# Fitting a nanobody to an ASCH domain

An exposed protein strand poses two chemical problems at once: its backbone offers hydrogen bonds that demand precise alignment, while its side chains mix greasy and polar surfaces. This site on a bacterial ASCH domain-containing protein adds charged residues on either flank. The structures and outcomes that follow are all model predictions, untested by experiment.

Target sequence: MMIRSSPTRMRTSTASRPPDNISTPTMKPTTPPPAPFEDAVTFQFGDSPELADALLTLVLAGTKTATCGALHHFNDDEPVPRAGRRDVVLDGKGRPACVIETTSILIQRFDQVDEAFAVAEGEGPFPVWRDEHIAYFERNGGYAPDMLLVCERFRVVHIFDRQAS

Starting nanobody: EVQLVESGGGLVQPGGSLRLSCAASGFTISDFVMSWVRQAPGKGLEWIGVIQEDDRAHYNPSLKSLVTISRDNSKNTLYLQMNSLRAEDTATYYCARGPLIIIEGKPSPGGIWGQGTTVTVSS

This is the structural model for those sequences.
């Protein structure tokens, strides 16, 4: 099994412009999820704390209902989601923020992503989605137009009460 | 008409090997991403692997050492070679033409899927 260097593996959802090309996948220490979710897969969106917070905001607002990641980034510690699996989303400080439930999985080439899915990621029109994801994959393992993505749709099923610090 | 037909399933002893076939008709297999998926009794669909148009294959990491996907374009047929089989590999095995869509643990009605072939590994 190829292990990336973080116990919390970031799920690629969209390209935003935080510090790119970081060869350090570990972001920060995480807070364990509370019961009953203490055994759930946890992750942050994106590849920086700032991107994690920005994407989480879109999820909590209901405008982001989809995310994608490169197929070859998934591993035994972060398997491809199955429909019905519930994952804990962490904020940029590694605190549990919400629980999402995967409702569908689509494995397709990057160049097969359609506008409806891109808009469901909540980050703007399709050309913005495309350019930001190309940039994201270029800094995270490489981009090719025929690379395979795991395209996931989800719903929020729980929101944690987080105290500002 | 577009059709996928899986074959080669059956009863196999633990530690055994089996090759499944997926015969395609109505389209050229090398023009599409093709996938293998399985469903164990009482479980949801589990992705096994995919093969791209240029024969690059990608596998579920938990199965990577046990499976190989290949195709014979002259026969328009996709294959899944499975080795070192265990009881937990008992499942119905399906091939699918990409893109692969799974909704609520079930094949999407809009996807192109075979009817499946059953593999039973008797422990």
């Amino acid at each position: 099994m190829m292990i990336r260097s973080s116990p919390t593996r970031m799920r690629t959802s969209t390209a935003s412009r935080p510090p790119d090309n970081i060869s350090t996948p570990t972001m920060k220490p995480t807070t364990p999820p509370p019961a009953p979710f203490e055994d759930a897969v946890t992750f942050q969106f994106g590849d920086s704390p700032e991107l994690a917070d920005a994407l989480l905001t879109l999820v909590l607002a209901g405008t982001k209902t989809a995310t994608c990641g490169a197929l070859h980034h998934f591993n035994d510690d972060e398997p491809v989601p199955r429909a019905g699996r519930r994952d804990v989303v962490l904020d940029g400080k590694g605190r549990p923020a919400c629980v999402i439930e995967t409702t569908s999985i689509l494995i397709q080439r990057f160049d097969q992503v359609d506008e409806a899915f891109a808009v469901a990621e909540g980050e703007g029109p399709f050309p913005v989605w495309r350019d930001e994801h190309i940039a994201y994959f270029e800094r995270n393992g490489g981009y090719a137009p025929d690379m395979l993505l795991v395209c996931e749709r989800f719903r929020v099923v729980h929101i944690f009460d987080r105290q500002a610090s | 008409e577009v059709q996928l037909v899986e074959s080669g399933g059956g009863l196999v002893q633990p530690g055994g090997s089996l090759r499944l076939s997926c015969a395609a008709s109505g389209f050229t297999i090398s023009d599409f991403v093709m996938s293998w998926v399985r469903q164990a009794p009482g479980k949801g669909l589990e992705w096994i692997g995919v093969i791209q148009e240029d024969d690059r294959a990608h596998y579920n990491p938990s199965l990577k050492s046990l499976v190989t996907i290949s195709r014979d374009n002259s026969k328009n047929t996709l294959y899944l070679q499975m080795n070192s089989l265990r009881a937990e590999d008992t499942a119905t095995y399906y091939c699918a033409r990409g893109p692969l869509i799974i909704i609520e643990g079930k094949p999407s009605p809009g996807g192109i899927w075979g009817q499946g072939t059953t593999v039973t590994v008797s422990s």

Numbering runs sequentially along each chain, without an antibody scheme. Initially, the binder's CDR3 loop pairs with the target strand at T103, I105 and I107. CDR2 covers target L71 and L148 and forms salt bridges with R109 and D146. From the framework, E46 pairs with target R82, while W47 and P61 add packing. Each step modifies the incumbent, the best design so far.

## Step 1: E53W + H58N

In CDR2, E53 forms a salt bridge with target R109, and H58 rests against target L71 and L148. With both replaced, predicted binding is weaker. No reliable pose emerges, so lost charge pairing and reduced packing are only possible explanations.

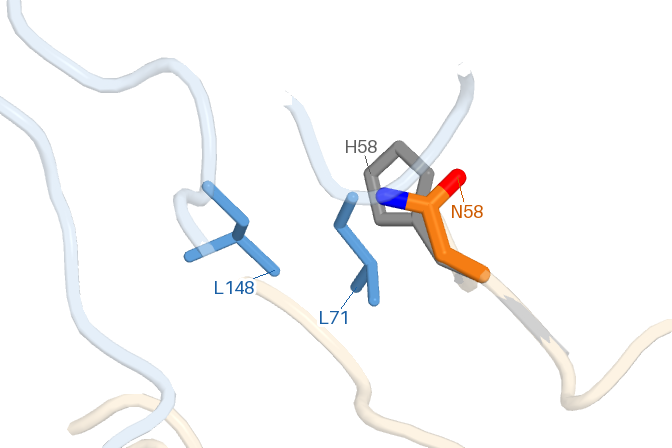
H58N overlaid on the earlier pose near target L71 and L148, with the old side chain gray, the new one orange and target residues blue. These views use one predicted model apiece and draw its polar contacts as dashes; the discussion ignores those that don't recur across predictions.

## Step 2: R56N + P99V

Binder R56 pairs with target D146, while P99 in CDR3 grazes target L106, I107 and Q108. The substitutions weaken predicted binding and leave the pose uncertain. Either removing the salt bridge or relaxing proline's constraint on the loop could be responsible.

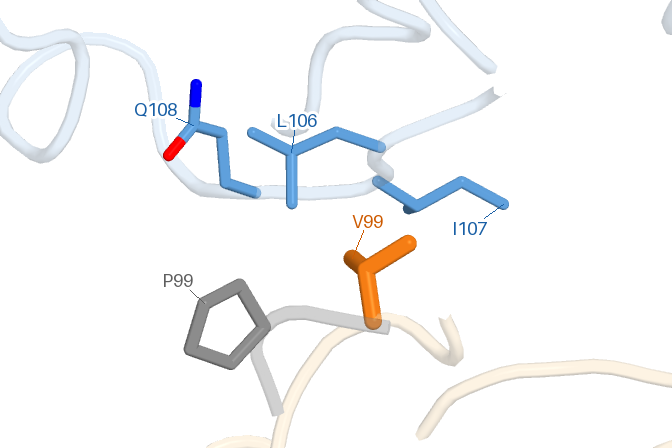
P99V overlaid on the earlier pose beside target L106, I107 and Q108.

## Step 3: H58Y + S108G

Binder H58 lies on target L71 and L148, whereas S108 in CDR3 has no lasting contact. Predicted binding is stronger, and this design becomes the incumbent.

Y58 keeps both leucine contacts and reaches target H72, and binder I103 now meets target S104. G108 stays off the interface. The larger ring may cover the patch better, but glycine could also help CDR3 settle, so neither gets sole credit.

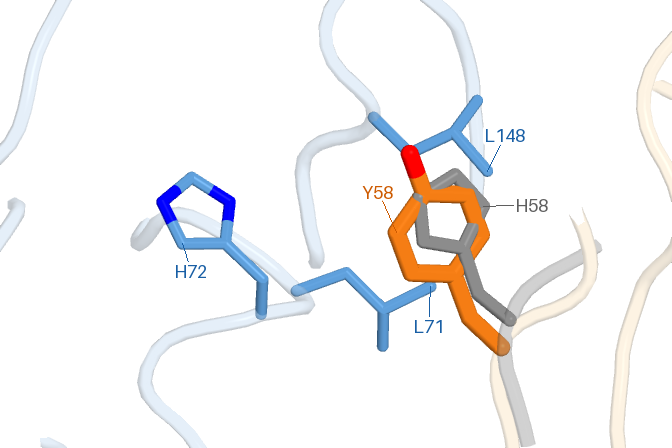
H58Y with target L71, H72 and L148.

## Step 4: Y58E + I102L

Binder Y58 touches target L71, H72 and L148, and I102 in CDR3 shares a backbone hydrogen bond with target I105. This pair makes predicted binding much weaker, with no dependable pose. A carboxylate beside two leucines is plausibly costly, since it sheds water without gaining a charged partner.

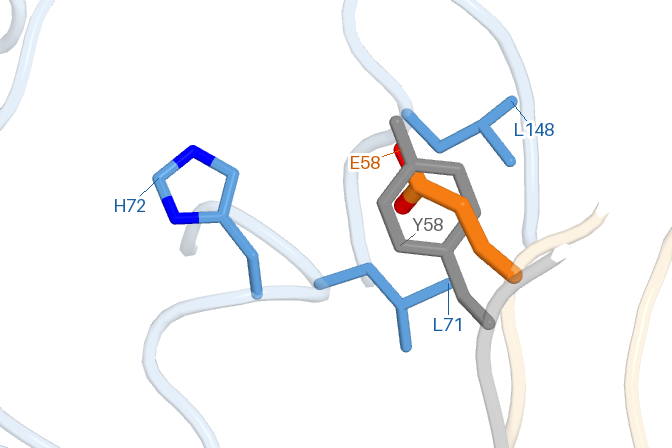
Y58E with target L71, H72 and L148.

## Step 5: I102L

Here the binder residue bonded to target I105 changes alone. Predicted binding is weaker, and the pose is again unresolved. Isoleucine branches at its beta carbon and favors extended strands, so it may align the backbone better than leucine. The milder loss suggests that Y58E added to the damage in step 4.

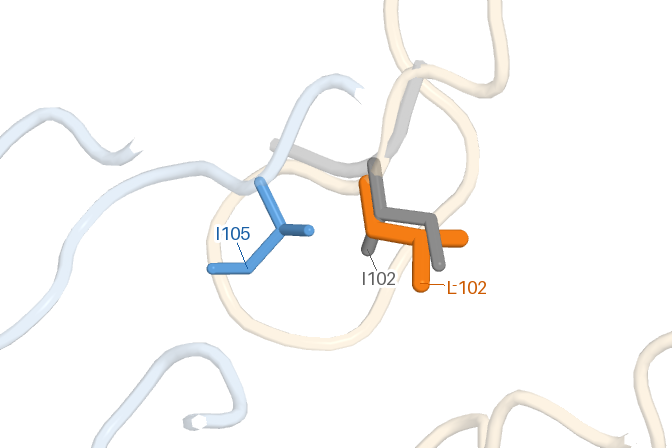
I102L beside target I105.

## Step 6: Y58P + I101R

These substitutions replace the ring covering target L71, H72 and L148 and the CDR3 isoleucine lying against target L106. The result is much weaker predicted binding. There is no trustworthy pose to inspect, but proline may distort CDR2, and arginine may suit a leucine neighbor poorly.

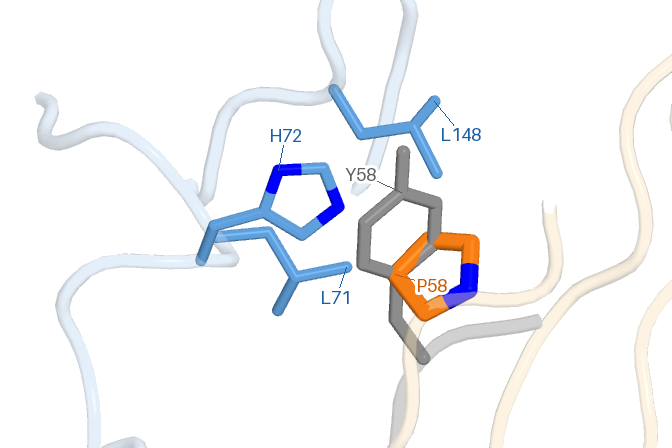
Y58P with target L71, H72 and L148.

## Step 7: V33G + L100I

V33 in CDR1 makes no steady contact, while L100 in CDR3 both packs against target I107 and bonds to its backbone. Predicted binding strengthens, and both substitutions carry forward.

I100 retains the hydrogen bond but loses the packing, and G33 gains no contact. Binder W47 releases target V80, binder V50 leaves target L148, and binder Q52 loses its bond to target D146. Binder R38 also approaches the like-charged target R82. These contacts do not explain the improvement.

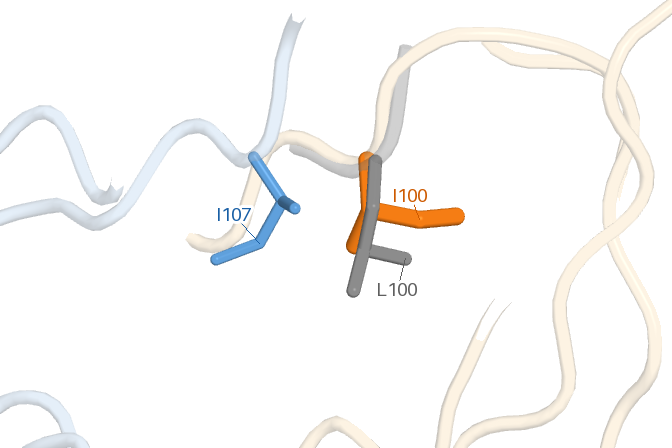
L100I beside target I107.

## Step 8: E104R

In the incumbent, CDR3 residue E104 has a backbone hydrogen bond with target T103 and a salt bridge with target R155. Reversing its charge leaves predicted binding much weaker and the pose undetermined. Repulsion from R155, or arginine's extra length, may be the cause.

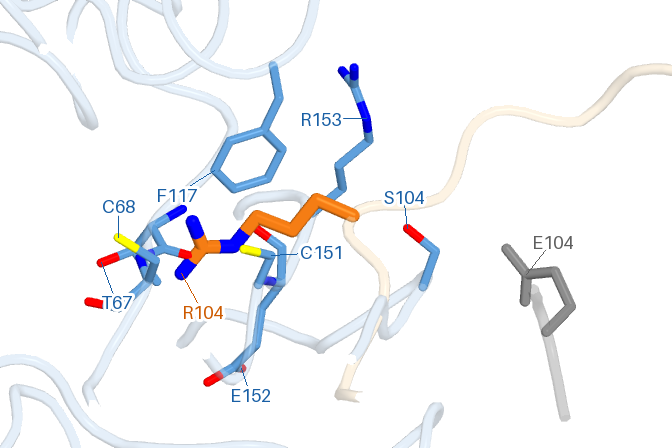
E104R overlaid on the earlier pose, among target residues including S104, E152 and R153.

## Step 9: I103T

Binder I103, in CDR3, sits against target S104. With threonine there, predicted binding is much stronger, giving a new incumbent.

The threonine only brushes target A83, T103 and S104, but neighboring binder E104 now nestles against target A83 and G84. Binder I100 and E104 lose their backbone bonds to the target. A smaller, polar side chain may suit the serine and threonine opposite and let the loop resettle, apparently outweighing those lost bonds.

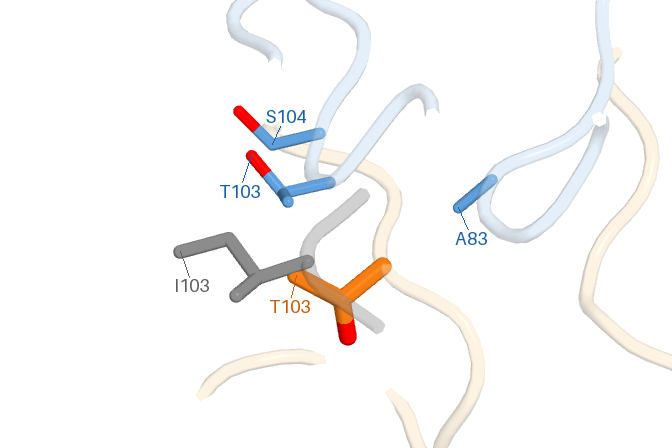
I103T with target A83, T103 and S104.

## Step 10: I29V + G105E

Neither I29 in CDR1 nor G105 in CDR3 touches the target consistently. Predicted binding is essentially unchanged, and the incumbent stays. The replacements also lack steady contacts, which probably explains the tolerance.

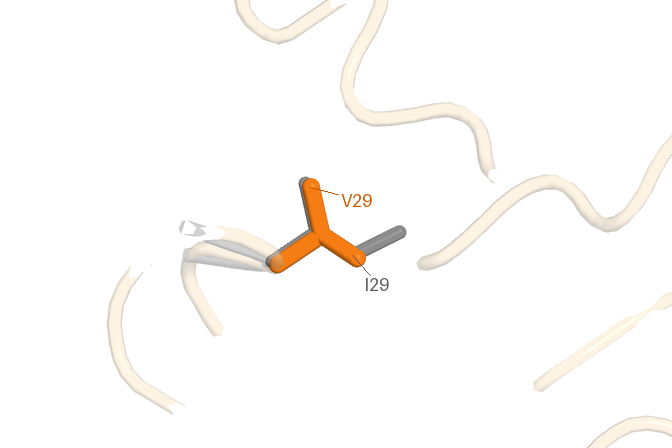
I29V, with no target residue close enough to draw.

## Step 11: Q52D + T103Y

Binder Q52 lightly touches target R109 and L148, as binder T103 does target A83, T103 and S104. Predicted binding becomes much weaker.

D52 has no stable contact, and Y103 only skims the strand. Binder E104 leaves target A83, G84 and the like-charged E101, recovering its bond to target T103 and salt bridge with R155. Tyrosine's bulk may undo the loop's earlier adjustment, although Q52D could contribute.

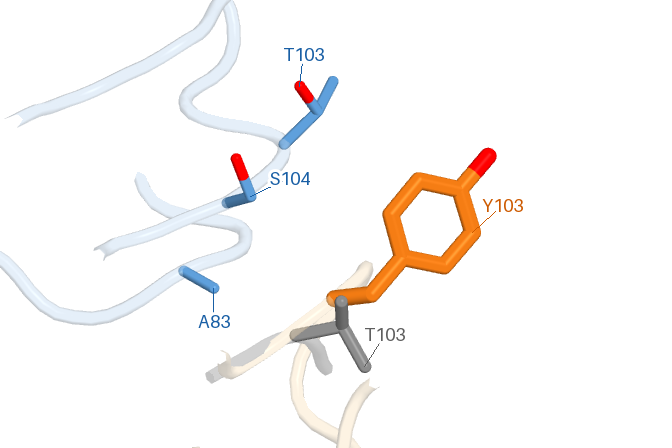
T103Y with target A83, T103 and S104.

## Step 12: P99K + G111A

Within CDR3, P99 now leans on target Q108, and G111 has no regular partner. The variant's predicted binding is weaker. K99 hydrogen-bonds to target Q108 and contacts L106, while A111 adds no contact. However, binder I101 loses target L106 and binder P61 loses target N75, so the new contacts may come at the expense of better ones.

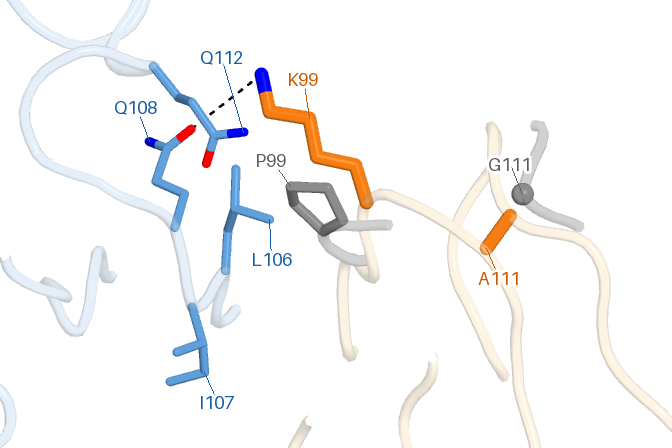
P99K and G111A with target L106, I107, Q108 and Q112.

## Step 13: Q52V + Y59L

Both CDR2 residues make glancing contacts, Q52 with target R109 and L148, and Y59 with target L71. Predicted binding weakens. Neither replacement holds a contact, although binder Y58 regains target L71. The original residues may help shape CDR2, but the contacts offer little explanation.

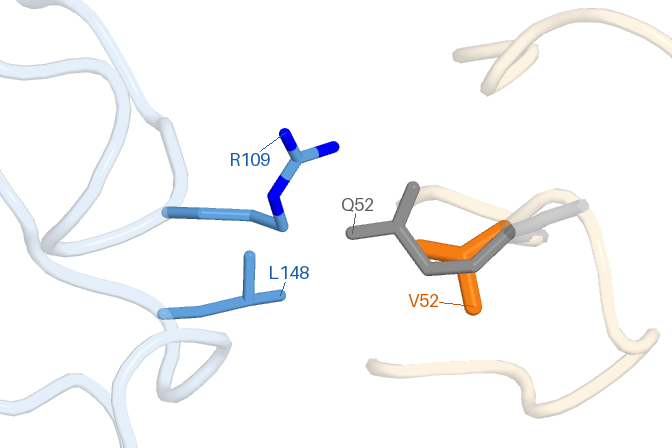
Q52V with target R109 and L148.

## Step 14: D31S

D31 in CDR1 has no persistent target contact. Serine leaves predicted binding about the same and is not kept. It also stays clear of the target, and binder I101 loses its packing against target L106 without evident cost.

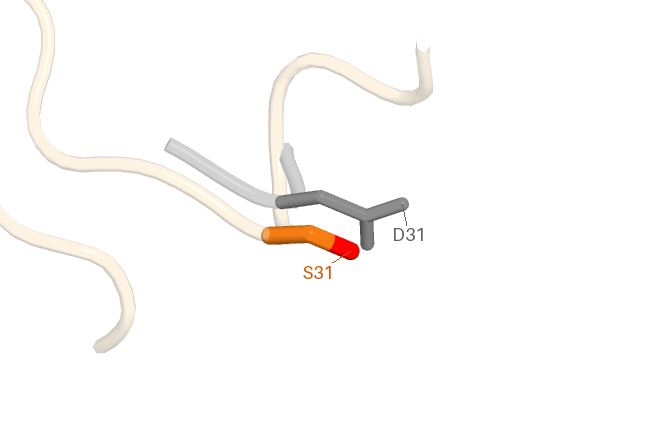
D31S, with no target residue near enough to show.

## Step 15: P99A + I101L

Binder P99 and I101 rest on target Q108 and L106, respectively. Changing both gives weaker predicted binding. The replacements keep those contacts, and L101 even reaches target S104. The cost may lie in loop shape, since both proline's rigidity and isoleucine's strand preference are gone.

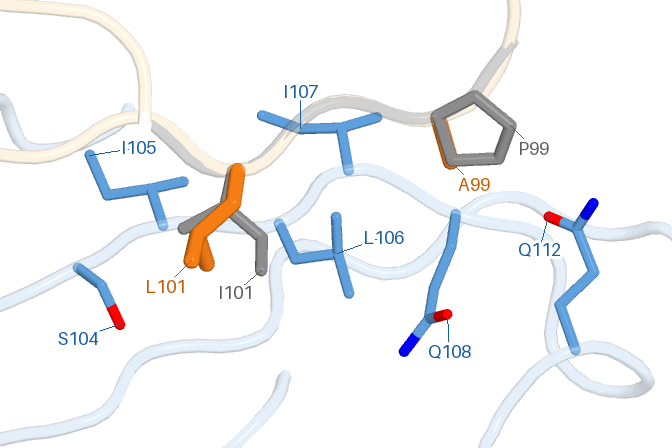
P99A and I101L with target S104 through Q108 and Q112.

## Step 16: Y58S + E104D

Binder Y58 now contacts target L148, while binder E104 lies on target A83 and G84, near E101. Predicted binding holds about level, so the incumbent remains.

S58 just grazes target L71 and L148, D104 keeps target A83, and binder P61 loses target N75. Unless the substitutions offset each other, the aromatic ring is dispensable in this design and a shorter acid suffices.

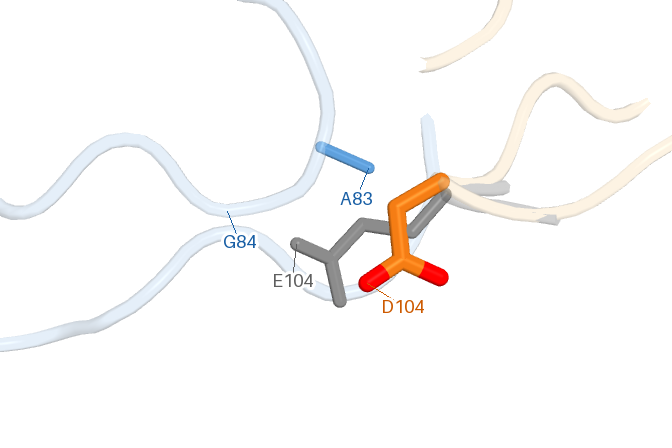
E104D with target A83 and G84.

## Step 17: I102Q + T103Y

Binder I102 bonds to the backbone of target I105, and binder T103 sits lightly against target A83, T103 and S104. Much weaker predicted binding follows.

Q102 loses the hydrogen bond, Y103 presses on target S104, and binder E104 again leaves target A83 and G84. That shift in both tyrosine variants suggests that bulk at binder position 103 displaces the loop, though disrupted strand pairing may matter too.

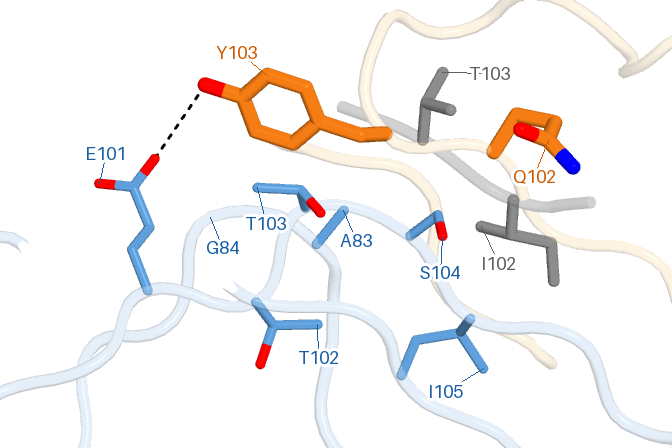
I102Q and T103Y with target A83, G84 and E101 through I105.

## The resulting design

The best design is the incumbent from step 9, carrying V33G + H58Y + L100I + I103T + S108G. Its predicted binding is much stronger than the starting nanobody's, and its interface is modelled with confidence.

Final sequence: EVQLVESGGGLVQPGGSLRLSCAASGFTISDFGMSWVRQAPGKGLEWIGVIQEDDRAYYNPSLKSLVTISRDNSKNTLYLQMNSLRAEDTATYYCARGPIIITEGKPGPGGIWGQGTTVTVSS

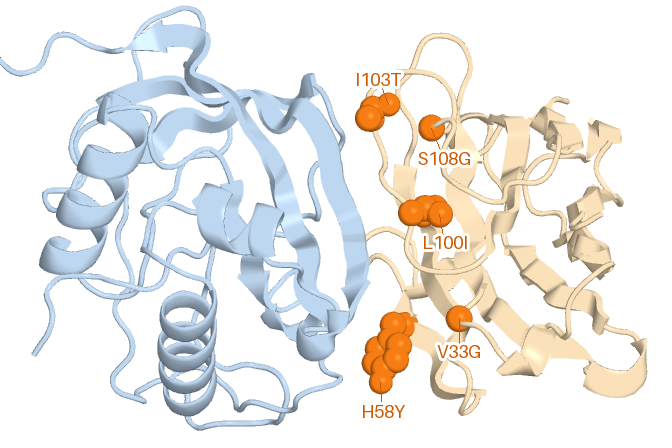
The final complex, with the target pale blue, the binder pale orange and side chains that differ from the start as orange spheres.

## What this target wants from a binder

The predictions favor a CDR3 that fits along the target strand, with P99 against target Q108, I101 against target L106, and a beta-branched I102 bonded to the backbone of target I105. The clearest gain comes from small, polar threonine at binder position 103. Next to it, an acidic residue at 104 sits by target A83.

Around that loop, binder E46 and R56 pair with target R82 and D146. Binder W47 covers target L71 and I107, N60 and P61 meet the target loop at V80, F74 and N75, and Y58 rests on target L148. The framework positions were never varied, so their preferences remain untested. Position 58 accommodates tyrosine or, alongside E104D, serine.

The predictions disfavor leucine at binder position 102 and arginine at 104. Paired substitutions also argue, less directly, against tyrosine at 103, glutamate or proline at 58, and replacing Q52 or P99. On this surface, how the loop sits appears to matter more than adding hydrogen bonds.